Point mutations in a minibinder against a bacterial MazG domain

A tyrosine, presented on a helix together with two asparagines and a glutamine, marks the binding site on the target, a bacterial NTP pyrophosphohydrolase MazG putative catalytic core domain-containing protein. The site also includes other helical segments and a loop that mixes charged and nonpolar residues. The binder is a helical miniprotein of 76 residues. All structures and binding effects, however plausible, are computed rather than measured.

Target sequence: MTTTTVPDILTGTHQFMTACGQLPGLGWGDPTTRNLRRELLAEEVNEYLDADDQNDLVEVVDGLLDIVVVAHGSRLAYGRDDTTFLIGIAQRRQWHDAEARRRFRLAIEQSADAYFEAEDRGLLDDALIHLANLVQYAANALDGLVGEDVARACAGEVTRSNLSKIVDGKVLRRADGKIMKPEGFTRPDIAGVLTAAGMV

Starting binder sequence: MTKKEIIENREEIADKFEPIIEDIPENKEIKEQFKKIYKFLKGDDGLLEVFLNQLEVYDEETKEEVLEMIEAVKNA

Structure prediction before any mutation:
């Protein structure tokens, strides 16, 4: 039996949201969607910042990947589906100084704040740019923290885990709204990837 | 090369990236790096802004390496 290659995290996010019935969605004109997307991003950014404050690498990596998923998902919800926001061409190796880590953390914080202001002001084009910056900064920060190969493996685990919730093209929900976890579902094993790479 | 020069010459630079990318073997890591720059250059003004914002977050050495690569492609 041959397994299918796990798609990249941006493509996987699209597939997952489609299976959840979130795409095509009601878009920028729907205040319920906009409130949900704001709350999701705020939660993931705060979790990243808290993990970074505690020097918890596993939770930092998980938080950065969740920012990528949620920020790209918001772009998808608002009608922008492109992959041009993938990481730039800079040589990808682990950072050797704390200044780089601090610069990317600040960029993420500032972009999130700018996104929330754009949402409050109803400025779609600005919101989309700030979401794109968040995807790029989070992905670059991940590459800097653990290197491109390990970052790709961790992103693969998040993608595999999200797609493992899909049965017959759909993600099913219980009556209480919680996602049903089918027999094939497994959590992303970020800790395992990082342990195998000697980083935790 | 300056941000102003990249903005003013974005189409010329992108046009020169395209044939270079096509000549790079599929198994070379640098091909994907060139494709990413090309996508940002061919994108709308918002995508170009995202690319330029990204450069400012990198350390100066990394930023200069990327800018030197773009200049080398433009002058090829």

Each round compares one binder mutation with the baseline, the best design up to that point.

Round 1 changes asparagine 53 to valine in binder helix 3, where the asparagine only grazes target Asn133 and Tyr137. The calculation strongly disfavors the mutation. It yields no reliable binding arrangement, and such light original contacts do little to explain the loss. Valine may be a poor fit because it cannot form side-chain hydrogen bonds and branches close to the helical backbone.

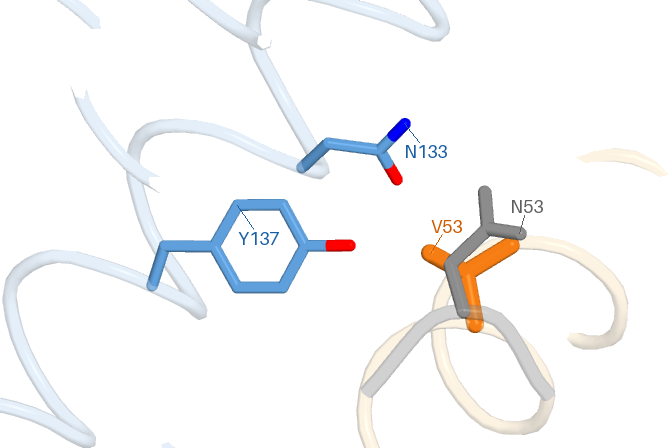
Binder asparagine 53 (gray) to valine (orange), with target Asn133 and Tyr137 in blue. Each close-up shows one of several predicted models, with close polar atoms joined by dashes; the description keeps to bonds found in a majority of the models.

Round 2 changes valine 57 to tryptophan. Binder Val57, in helix 3, nestles against target Arg103, Phe104, Ala107 and Tyr137, and its backbone hydrogen-bonds to Arg103. The predicted effect is strongly negative. The variant cannot be placed with confidence, probably because the indole is too large for the space valine occupies.

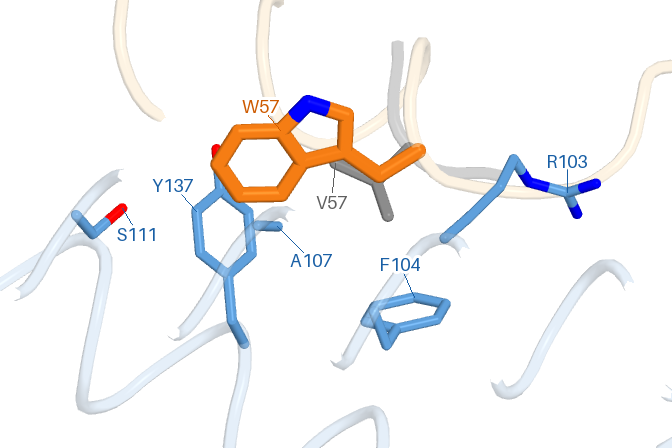
Valine 57 to tryptophan, overlaid on the baseline pose, with target Arg103, Phe104, Ala107, Ser111 and Tyr137.

Round 3 changes leucine 47 to isoleucine in helix 3, where the leucine rests on target Thr84 and Phe85. The mutation is predicted to be neutral and is not kept. Ile47 touches only Phe85. Elsewhere, binder Tyr58 shifts from target Ala90 to Ile89, and binder Thr62 also loses Ala90. An aliphatic side chain of equal size appears to serve about as well.

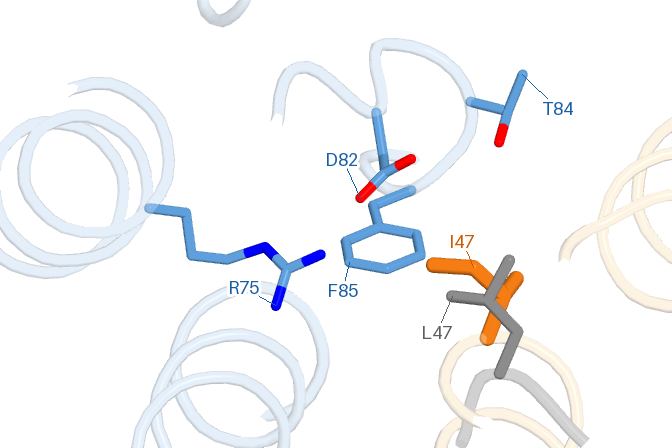
Leucine 47 to isoleucine, with target Arg75, Asp82, Thr84 and Phe85.

Round 4 changes valine 57 to glutamate, replacing the side chain held among target Arg103, Phe104, Ala107 and Tyr137. This is predicted to be highly deleterious, and no dependable complex emerges. Although Arg103 offers an opposite charge, the cost of stripping water from a carboxylate in these largely nonpolar surroundings likely dominates.

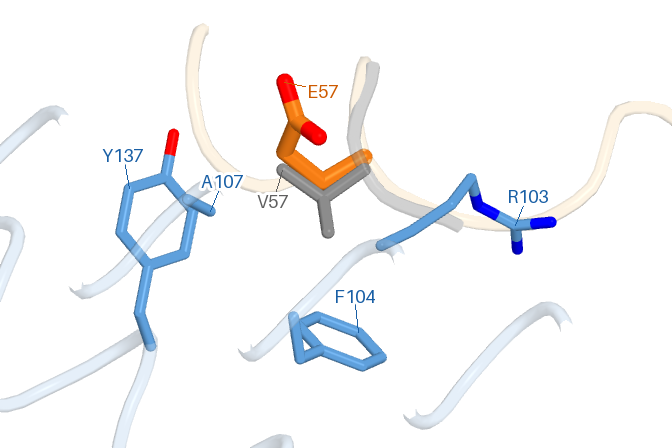
Valine 57 to glutamate, with target Arg103, Phe104, Ala107 and Tyr137.

Round 5 changes threonine 62 to histidine in helix 4, where the threonine contacts target Ala90. The calculation disfavors it and leaves the binder's position uncertain. The larger ring may sit poorly against the target loop, though there are no reliable new contacts to confirm this.

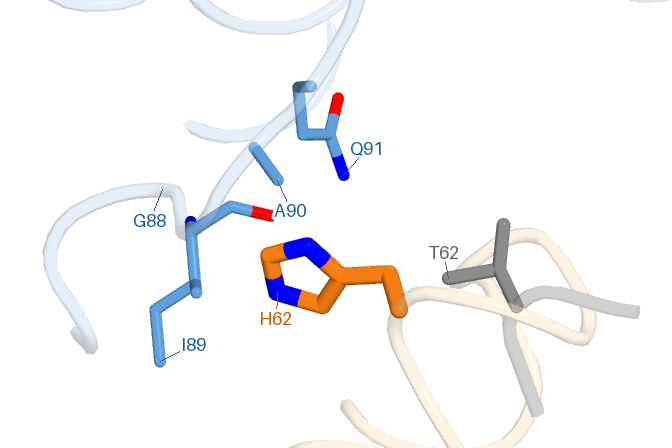
Threonine 62 to histidine, with target Gly88, Ile89, Ala90 and Gln91.

Round 6 changes leucine 47 to glutamate at the contact with target Thr84 and Phe85. The predicted effect is negative, with no well-defined binding mode. Glutamate plausibly gives up hydrophobic contact while bringing a negative charge near target Asp82.

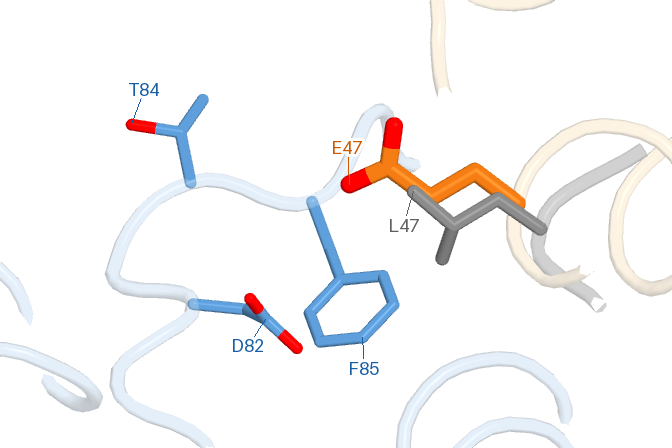
Leucine 47 to glutamate, with target Asp82, Thr84 and Phe85.

Round 7 changes leucine 47 to phenylalanine, again opposite target Thr84 and Phe85. The mutation is predicted to be deleterious, and the modelled complex is unreliable. Taken with isoleucine and glutamate, this suggests that position 47 needs a leucine-like size as well as nonpolar character.

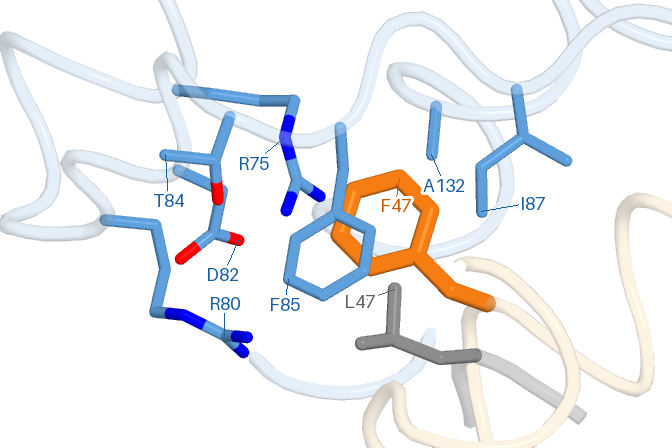
Leucine 47 to phenylalanine, with target residues including Asp82, Thr84, Phe85 and Ile87.

Round 8 changes asparagine 53 to isoleucine, at the glancing contact with target Asn133 and Tyr137. The variant is disfavored by the calculation and has no settled placement. Isoleucine, like valine, is nonpolar and beta-branched, so the same drawbacks may apply. The contacts do not explain why its penalty is smaller.

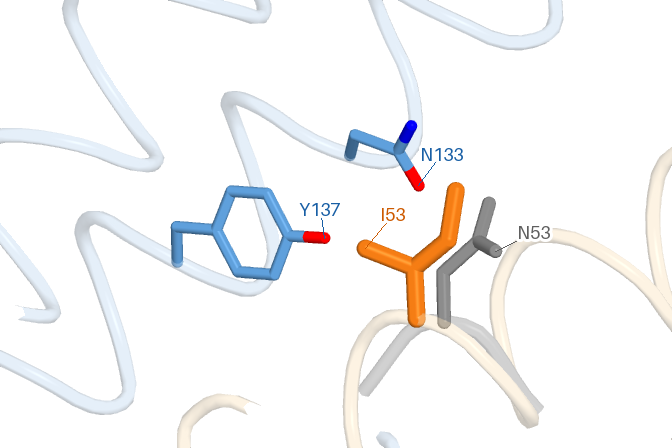
Asparagine 53 to isoleucine, with target Asn133 and Tyr137.

Round 9 changes methionine 69 to phenylalanine in helix 4, where the methionine makes no persistent contact with the target. The predicted effect is neutral, so methionine stays. Phe69 also fails to engage the target, and binder Thr62 loses its contact with target Ala90. Position 69 probably lies too far from the interface to matter much.

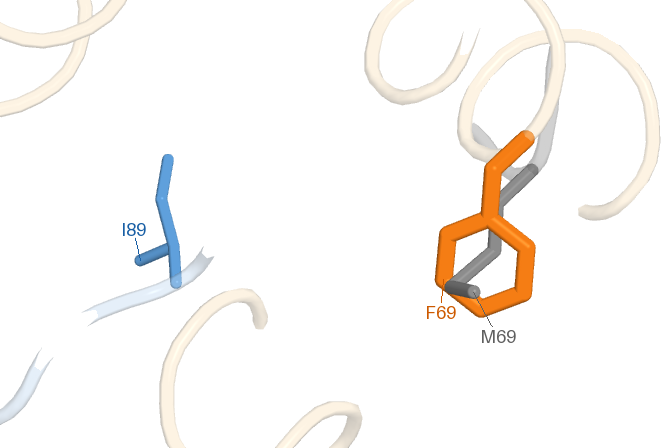
Methionine 69 to phenylalanine, with target Ile89.

Round 10 changes valine 57 to glutamine within the patch formed by target Arg103, Phe104, Ala107 and Tyr137. The calculation strongly disfavors it and finds no trustworthy arrangement. Because glutamine is uncharged, charge alone is unlikely to explain the glutamate result. The patch seems to need a side chain that is both compact and nonpolar.

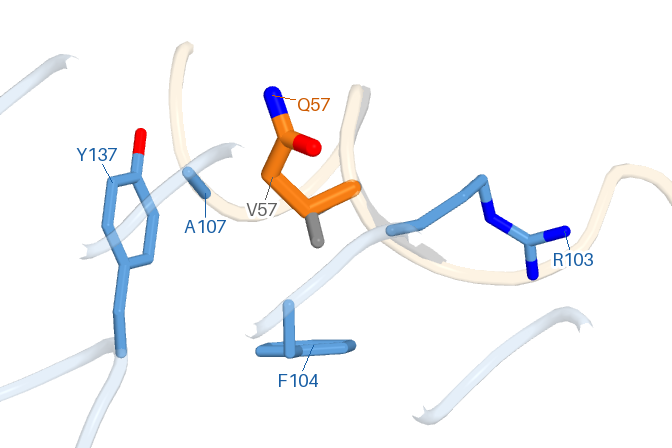
Valine 57 to glutamine, with target Arg103, Phe104, Ala107 and Tyr137.

Round 11 changes glycine 46 to valine in helix 3, where the glycine scarcely reaches target Ile129. The mutation is predicted to be beneficial, and this variant replaces the starting design as the baseline. Val46 lies against Ile129, while binder Thr62 loses contact with target Ala90. The gain likely comes from covering more hydrophobic surface, and replacing a flexible glycine may also steady the helix.

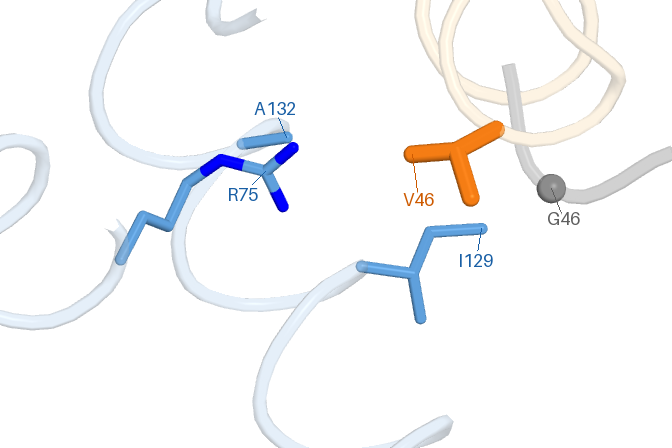
Glycine 46 to valine, with target Arg75, Ile129 and Ala132.

Round 12 changes phenylalanine 40 to histidine in helix 2. In the new baseline, the phenyl ring contacts target Thr84, Leu86, Ile89 and Gln136. The predicted effect is negative. His40 retains only a faint contact with Ile89, suggesting that a smaller, more polar ring cannot cover this surface.

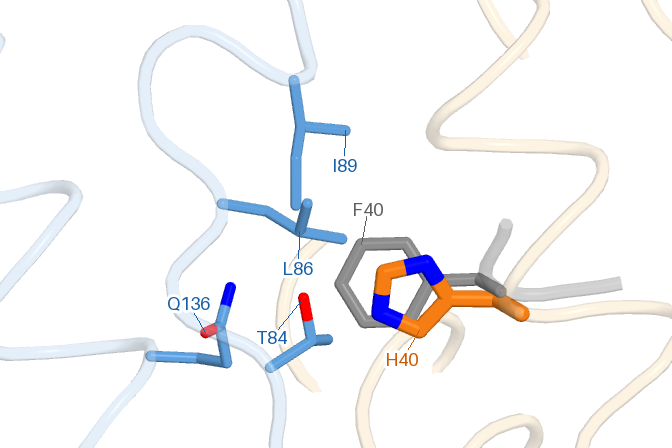
Phenylalanine 40 to histidine, with target Thr84, Leu86, Ile89 and Gln136.

Round 13 changes phenylalanine 40 to tyrosine, adding a hydroxyl to the ring that meets target Thr84, Leu86, Ile89 and Gln136. The calculation favors neither version, and phenylalanine is retained. Tyr40 still rests against Leu86 and Ile89, and it hydrogen-bonds to Gln136 and the Leu86 backbone. These bonds may merely offset the lost Thr84 contact and the cost of taking the hydroxyl out of water.

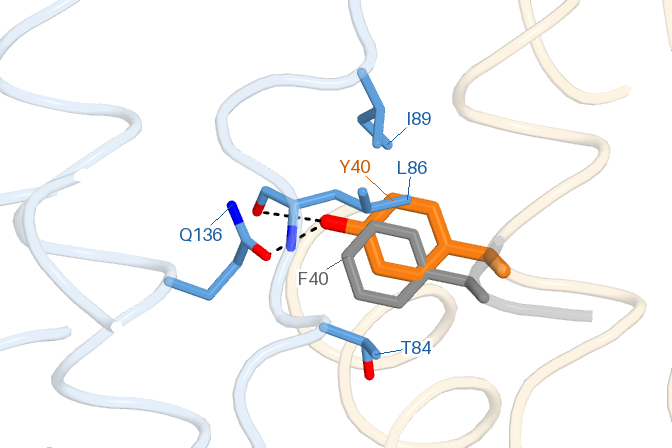
Phenylalanine 40 to tyrosine, with target Thr84, Leu86, Ile89 and Gln136.

Round 14 changes aspartate 44 to serine in the loop between binder helices 2 and 3. The aspartate forms a salt bridge with target Arg80 and also lies close to the like charge of target Asp82. The predicted effect is strongly positive, and Ser44 joins Val46 in the baseline. Serine hydrogen-bonds to Asp82. In addition, binder Leu47 gains contact with target Thr84, and binder Gln54 bonds to the backbone of target Tyr137. Replacing a repulsion with a hydrogen bond appears to be worth more than the lost salt bridge.

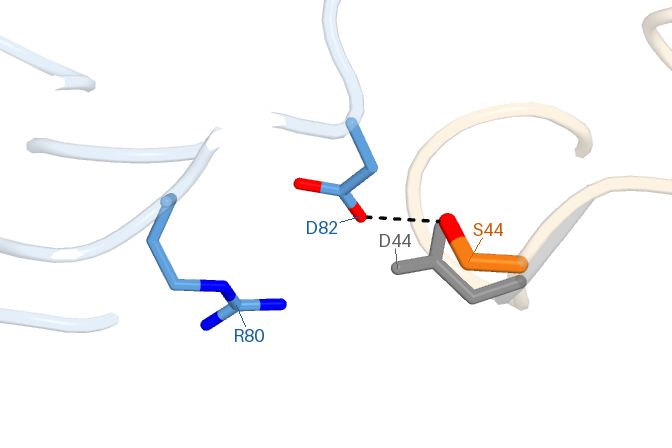
Aspartate 44 to serine, with target Arg80 and Asp82.

Round 15 changes lysine 36 to leucine in helix 2. The lysine runs along target Leu86 and Ile87, hydrogen-bonds to the Ile87 backbone and forms a salt bridge with target Glu148, while sitting near the positive charge of target Arg152. The mutation is strongly disfavored by the calculation. Leu36 touches only target Gly88, and the binder also loses the contacts of its Val46 with Ile129, its Leu47 with Thr84 and its Gln54 with the Tyr137 backbone. Lysine's reach and charged tip probably help hold the wider interface in register.

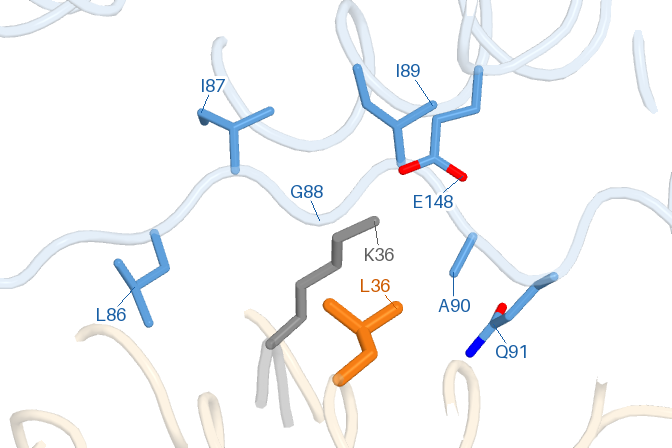
Lysine 36 to leucine, with target residues including Leu86, Ile87, Gly88 and Glu148.

Round 16 changes valine 57 to glutamate in the baseline carrying Ser44 and Val46, where the valine still contacts target Arg103, Phe104, Ala107 and Tyr137. It is predicted to be highly deleterious, with no credible placement of the binder. The gains elsewhere apparently cannot compensate for a long, charged side chain in this patch.

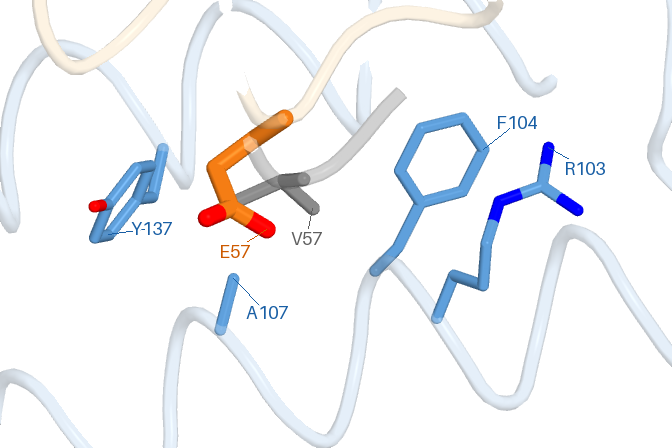
Valine 57 to glutamate in round 16, with target Arg103, Phe104, Ala107 and Tyr137.

The best design overall is that of round 14, which combines glycine 46 to valine with aspartate 44 to serine. The calculation strongly favors it over the starting design, and its interface is predicted with confidence.

Final binder sequence: MTKKEIIENREEIADKFEPIIEDIPENKEIKEQFKKIYKFLKGSDVLLEVFLNQLEVYDEETKEEVLEMIEAVKNA

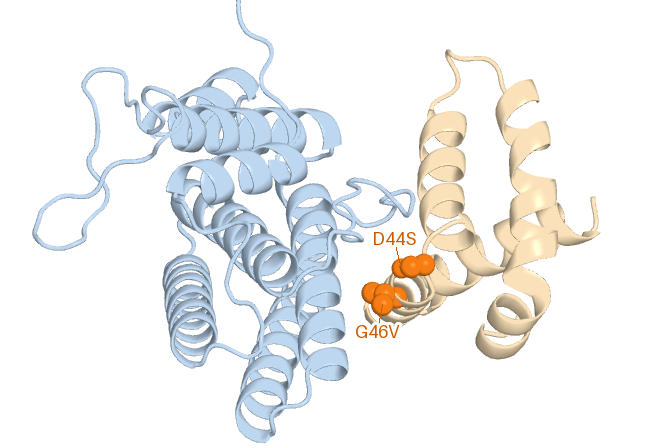
The final complex, with the target in pale blue, the binder in pale orange and the mutated side chains, Ser44 and Val46, as orange spheres.

Against this target, the predictions favor aliphatic side chains of modest size along binder helix 3. Val57 fits the patch around target Phe104 and Tyr137, Val46 covers target Ile129, and leucine or isoleucine suits position 47. On helix 2, they favor phenylalanine or tyrosine at position 40 against target Leu86 and Ile89, and lysine at position 36 to reach target Glu148 and the Ile87 backbone. At position 44, they prefer a small, neutral hydrogen-bond donor facing target Asp82.

Polar contacts complete the modelled interface. Binder Asn53, preferred over both replacements tried, hydrogen-bonds to target Asn133 in the final design. Binder Gln54 and Tyr58 bond to target Asn140, and binder Glu61 and Glu65 pair with target Arg93, although no mutation tests these four. The predictions argue against bulky or long polar residues at 57, glutamate or phenylalanine at 47, beta-branched nonpolar residues at 53, histidine at 40 or 62, leucine at 36, and a negative charge at 44.